Interviewer: The target is a response regulatory domain-containing protein from Roseivivax: MDMRGRSVLVVEDDYLQAHEIGDFFRRTGATVLGPALTIGAAMKHAAVAEAAILDLDMAGRMVYPVAETLARRNVPFVFYTGRGRTDDLPAALRHVQIISKPVMPDALGDAFARLHDPQVDPWQDVERMLPMLRVWSRLLLKDPASADRLVERALYEAIAAVKRGEVPSGDRATWLFGKCTRVLERDGPEIMN

The starting minibinder is: DVEKVTVRMPKELFKALKRALAKYPNRKALDAKPKEVEIDGNRYRLEVIEDGDEVIFILERLN

This is the structural model for those sequences.
């Protein structure tokens, strides 16, 4: 598994377990956020993380706000637990994969491979983001035609980047907004004409 | 199909976008006031909230 250029949030209050999980992801090339030993630290990182592993065994239900933030951002994540208890999981989170402790490297690899399953359309989240991109561009620019060209060029740049081997981040919206900035810097006169 | 979407981005990305737009007279000012726009018969509201090192966009479909 190759996670170069991706950030992974590890939320675990046991320092030794957090370090072991962090070491696994660092060996895949990932940047490890945290490990977050408190929910407050985890919430800060949840805003930017591109993937996450969340310990269900942390003090009660405190991890659920972190998970909900990640879900709203369409960030792939898994839970893990030593106890197998999931009876109070919010309905919106019941489909999230749960891994048994101890966390084995191949179990982490399998879980994250399923989150990035080639059979799932890698552009599915982009389709959901298109209405937002159109609205956002119309709020940046006075004329609708320039706004539509900005979105079109950003999408073409995103497609080209994937073809060059760039892995879209787990936060597709931020990744696409970065493409908007890129094409404005490169093609601004053609977009505005 | 989008009823409400929240996007968080680093403030530096938002600054870079504003800088890239700065020389074009057809740019709009992005401020904290909610704005509404109609696209293809659908009305949308956008809020832009600055939160520390981040900017939060909240897009809501009104109809």
């Amino acid at each position: 598994m190759d996670m170069r250029g991706r950030s992974v949030l590890v939320v675990e209050d046991d320092y030794l377990q957090a370090h072991e999980i962090g070491d696994f992801f660092r060996r895949t090339g990932a940047t490890v956020l945290g490990p977050a030993l408190t929910i407050g630290a985890a919430m800060k990182h949840a805003a930017v993380a591109e993937a996450a592993i969340l310990d269900l065994d942390m003090a009660g239900r405190m991890v659920y706000p972190v998970a909900e933030t990640l879900a709203r951002r369409n960030v792939p994540f898994v839970f893990y637990t030593g106890r197998g208890r999931t009876d109070d999981l919010p309905a919106a989170l019941r489909h999230v994969q749960i891994i048994s402790k101890p966390v084995m490297p191949d179990a982490l690899g399998d879980a994250f491979a399923r989150l990035h399953d080639p059979q799932v359309d890698p552009w599915q989240d982009v389709e959901r983001m298109l209405p937002m991109l159109r609205v956002w561009s119309r709020l940046l620019l006075k004329d609708p035609a320039s706004a539509d060209r900005l979105v079109e060029r950003a999408l073409y740049e995103a497609i080209a980047a994937v073809k060059r081997g760039e892995v879209p981040s787990g936060d597709r919206a931020t990744w696409l907004f970065g493409k908007c900035t890129r094409v404005l810097e490169r093609d601004g006169p053609e977009i505005m004409n | 199909d989008v009823e409400k979407v929240t996007v968080r981005m680093p403030k530096e990305l938002f600054k870079a976008l504003k800088r890239a737009l700065a020389k074009y007279p057809n740019r709009k000012a992005l401020d904290a006031k909610p704005k509404e726009v109609e696209i293809d018969g659908n009305r949308y509201r956008l809020e832009v909230i600055e939160d520390g090192d981040e900017v939060i966009f909240i897009l809501e479909r009104l109809n």

Designer: All structures and binding effects here are model predictions, not experimental findings.

Interviewer: The binder's loop residue N26 makes a backbone-to-backbone hydrogen bond with target K142. What does N26->H do?

Designer: The variant is less likely to bind, by the model, and is dropped. No reliable placement emerges. Histidine could make the same backbone bond, so perhaps its ring fits poorly.

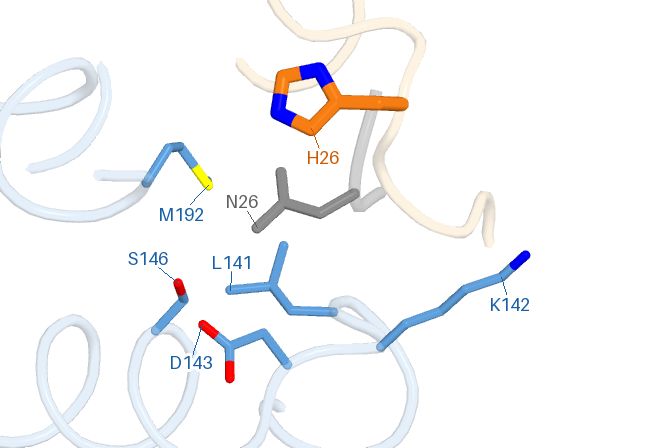
N26->H near target K142, D143 and S146, with the old side chain gray, the new one orange and target residues blue. In every panel, a dashed line is a polar contact in that particular model; the text goes by what most predictions agree on, which may be fewer bonds.

Interviewer: Binder I39, on strand 2, lies against target R134, V135 and R138. What about I39->E?

Designer: Predicted binding hardly changes, so isoleucine stays. Glutamate forms salt bridges with both arginines, perhaps only offsetting the cost of a charge beside nonpolar V135.

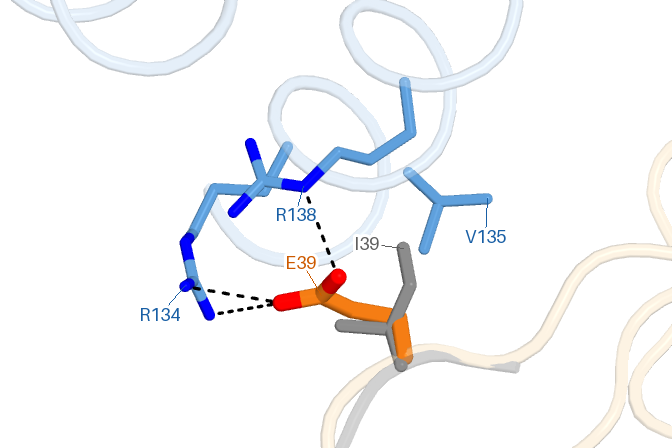
I39->E with target R134, V135 and R138.

Interviewer: The backbone of binder P25 hydrogen-bonds to target K142. And P25->L?

Designer: By the model, binding becomes less likely, and we keep proline. The binder's position is uncertain, possibly because proline's rigidity shapes this loop.

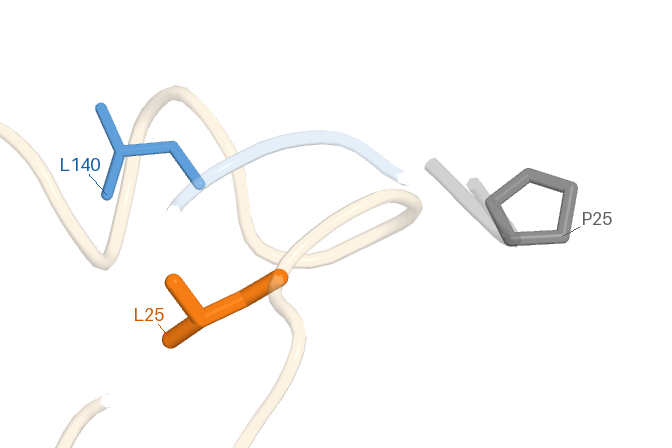
P25->L near target L140.

Interviewer: Next come V5->I and F57->R together. Binder V5 touches target M132, and F57 touches target W136.

Designer: This variant is more likely to bind, by the model, and becomes the best design so far. I5 additionally reaches target V135, while R57 still meets W136, now joined by binder V7 and F14. Fuller nonpolar coverage may help, but neither edit can be credited alone.

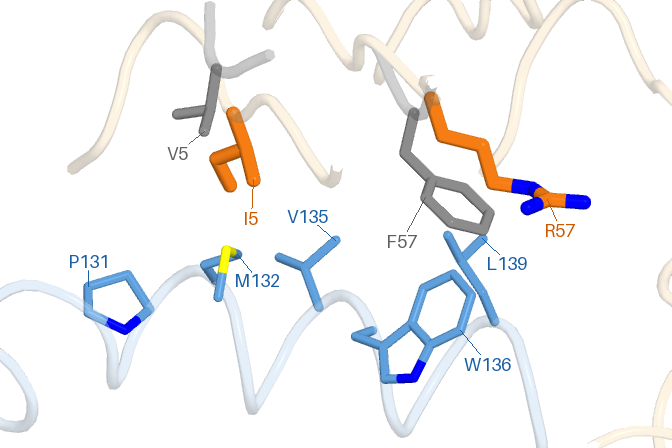
V5->I and F57->R with target M132, V135 and W136.

Interviewer: Binder R27 only grazes target L140, L141 and K142. How does R27->P fare?

Designer: It is much less likely to bind, by the model, so arginine remains. No dependable complex is predicted. Proline restricts the backbone and lacks an amide hydrogen, which could disturb the bonding of its neighbours, N26 and K28.

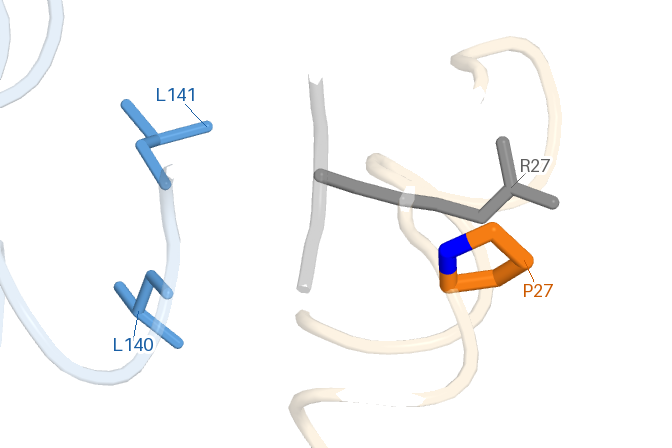
R27->P near target L140 and L141.

Interviewer: On strand 1, binder T6 brushes target M132. What follows from T6->V?

Designer: The model finds binding about equally likely, and the edit is set aside. Valine contacts target H95, while binder I49 and I56 meet target A91 and A92, without evident benefit.

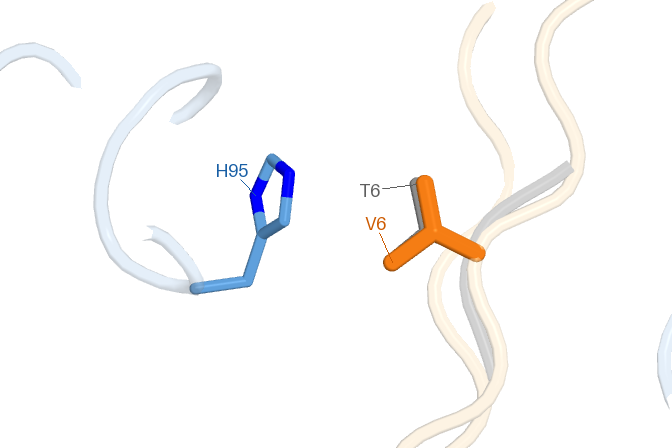
T6->V with target H95.

Interviewer: Now T6->V comes with A29->V and N42->E. Binder A29 and N42 have no consistent target contact.

Designer: Together they make binding more likely, by the model, and all are carried forward. V6 only skims target M132, and the other two make no lasting contact. Binder L30 shifts from target L140 toward W136, but the contacts don't explain the gain.

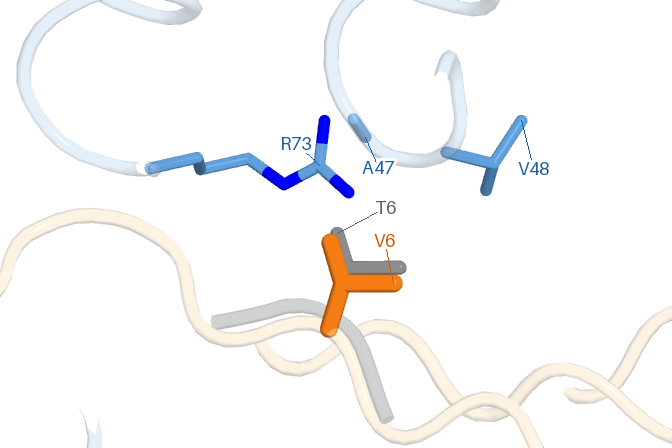
T6->V with target A47, V48 and R73.

Interviewer: What about D1->S with L13->Q? Binder D1 has no stable contact, while L13, in the helix, rests against target T174, F177 and G178.

Designer: The predicted chance of binding is about level, so neither is adopted. S1 stays free and Q13 just brushes target T181, suggesting that leucine's contacts are dispensable.

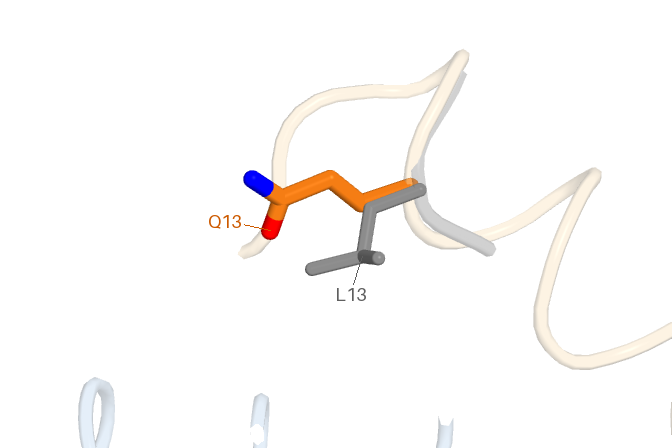
L13->Q, with no target residue close enough to draw.

Interviewer: Binder R57, on strand 4, sits against target W136. What happens with R57->V?

Designer: The variant is more likely to bind, by the model, and is now the best design so far. Valine keeps the W136 contact, and binder V2 gains target V135. A compact nonpolar group probably suits this greasy surface better than a long, charged one.

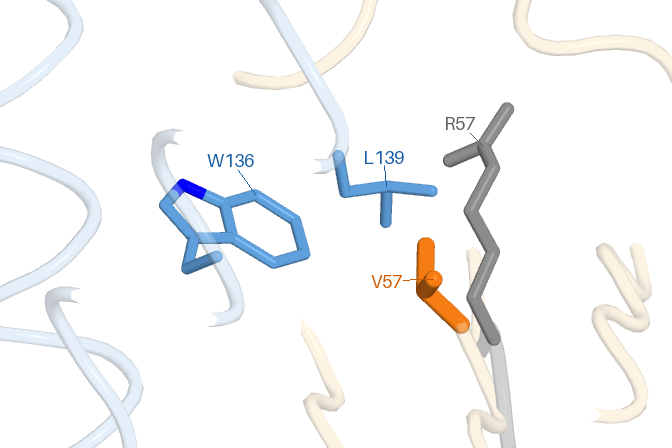
R57->V with target W136 and L139.

Interviewer: The binder's loop residue L30 leans on target L139. And L30->M?

Designer: The model sees no real difference, so leucine stays. Methionine, similarly large and nonpolar, preserves that contact.

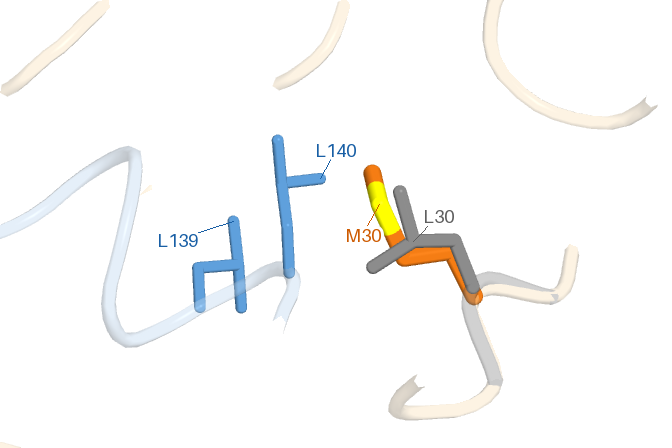
L30->M with target L139 and L140.

Interviewer: And L30->A, at that same contact with target L139?

Designer: That is less likely to bind, by the model, and is discarded. Alanine loses the contact, and binder P25 and N26 lose hydrogen bonds to target K142. A larger side chain may brace the whole loop.

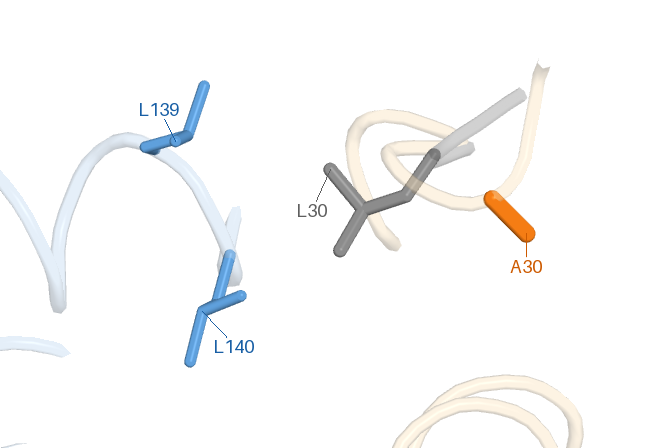
L30->A with target L139 and L140.

Interviewer: Binder L13 now touches target G178 and T181. What does L13->A do?

Designer: Binding is more likely, by the model, making this the best design so far. Alanine has no regular target contact, though binder N26 now nestles against target D143. Perhaps a small, helix-friendly residue lets the binder settle better than leucine or glutamine does.

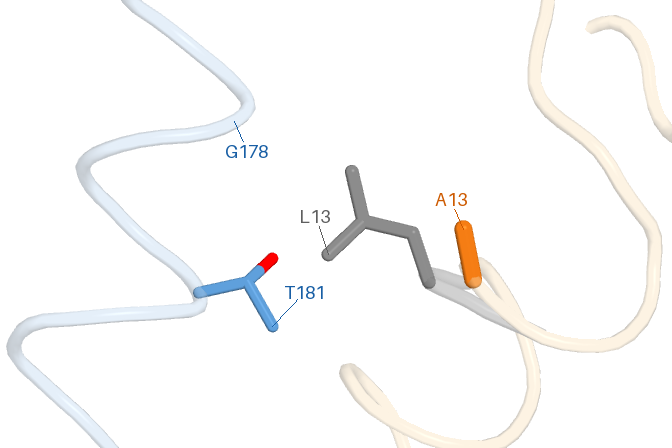
L13->A with target G178 and T181.

Interviewer: Back at binder L30, which contacts target L139, what about L30->R?

Designer: By the model, this variant is far less likely to bind, and leucine is retained. R30 hydrogen-bonds to the backbone of target R138, L139, L140 and L141, but the binder shifts and N26 loses its bonds to target K142. The new bonds apparently cannot make up for disturbing the loop.

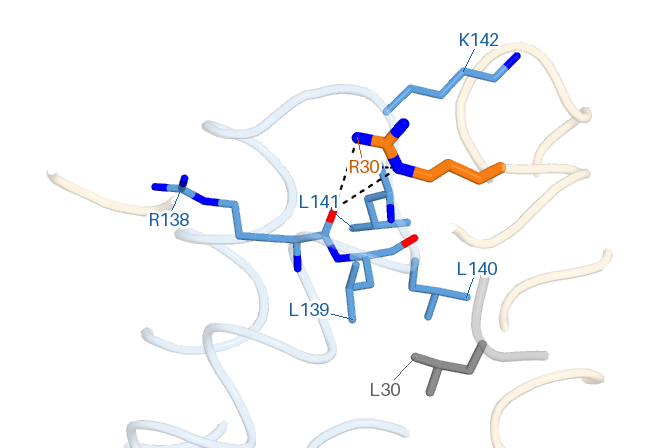
L30->R with target R138 through K142.

Interviewer: Next are A20->M and E54->F. Binder A20 touches target L184, and E54 grazes target R72.

Designer: The pair makes binding much less likely, by the model, and is dropped. M20 spreads across target T181, L184 and E185, while F54 finds no steady partner. Binder strand 1 loses contact with target H95 and A71. Methionine might wedge the binder away, but either edit could be responsible.

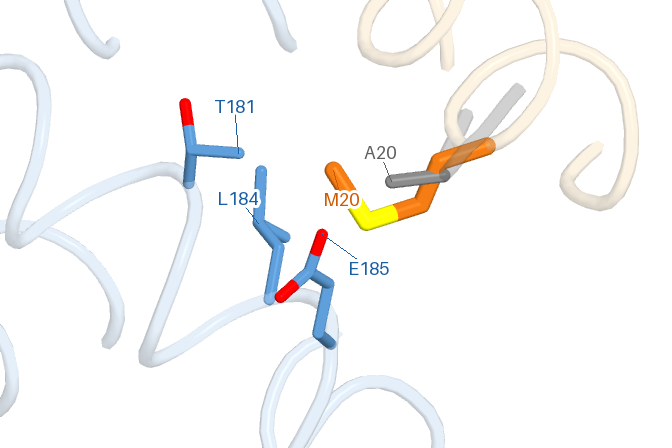
A20->M with target T181, L184 and E185.

Interviewer: And E54->I alone, replacing that light contact with target R72?

Designer: It is about as likely to bind, by the model, so glutamate stays. Isoleucine lies against R72 and binder I56 reaches target H95, but these contacts seem to add little.

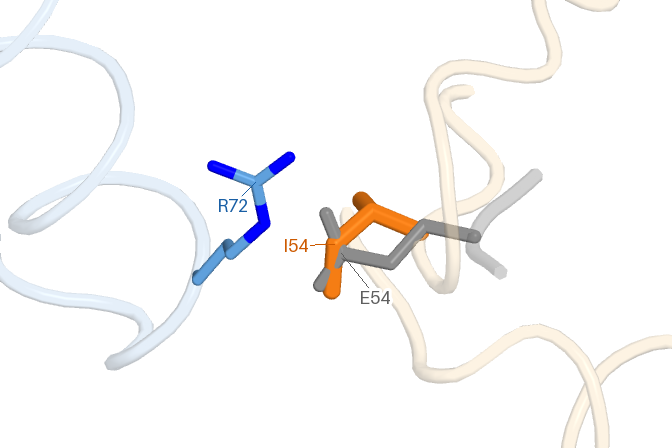
E54->I with target R72.

Interviewer: What about L21->F, I39->N and E54->R together? Binder L21 contacts target L140 and L184, I39 contacts target V135, R138 and L139, and E54 skims target R72.

Designer: This variant is far less likely to bind, by the model, and none is kept. It has no trustworthy placement. Phenylalanine could crowd the leucines, asparagine could weaken nonpolar contact, and arginine could repel R72, but their effects cannot be separated.

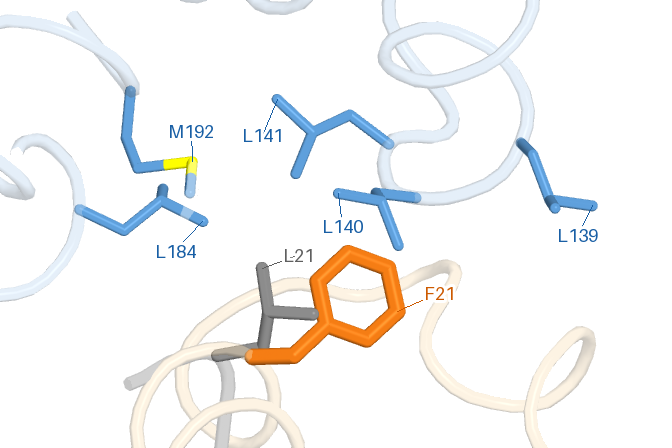
L21->F near target L140 and L184.

Interviewer: Which design is best overall?

Designer: The one carrying V5->I, T6->V, L13->A, A29->V, N42->E and F57->V, the last by way of arginine. By the model, it is far more likely to bind than the start, with a confidently predicted interface. Its sequence is: DVEKIVVRMPKEAFKALKRALAKYPNRKVLDAKPKEVEIDGERYRLEVIEDGDEVIVILERLN

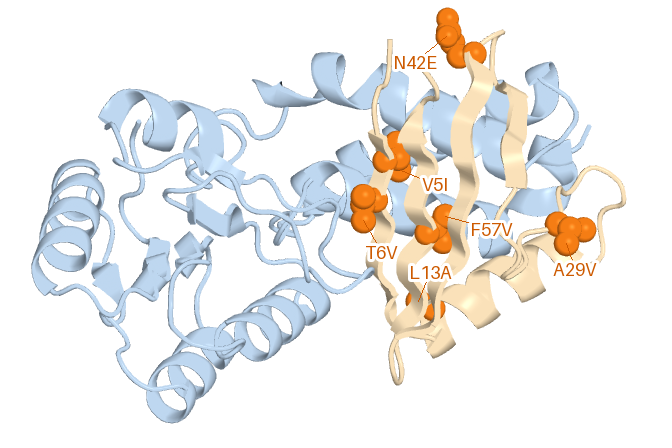
The final complex, with the target pale blue, the binder pale orange and side chains that differ from the start as orange spheres.

Interviewer: What does this target want from a binder?

Designer: The predictions favor nonpolar coverage of its helices. Binder V2 and I5 cover target M132 and V135, while V7, M9 and V57 meet target W136, with valine preferred to arginine at 57. Binder L17, A20 and L21 cover target L140 and L184. Position 30 needs leucine or methionine against target L139, and alanine is favored at 13.

They also favor an intact binder loop from P25 to K28, hydrogen-bonding along target R138 to D143. Binder D40 pairs with target R134 and R138, though another acid at 39 brings no predicted gain.

Avoid histidine at binder position 26, leucine at 25, proline at 27, and alanine or arginine at 30. Be wary of enlarging 20 or 21, although those edits came only in combinations. Extra contacts alone do not raise the predicted chance of binding, least of all when existing ones are displaced.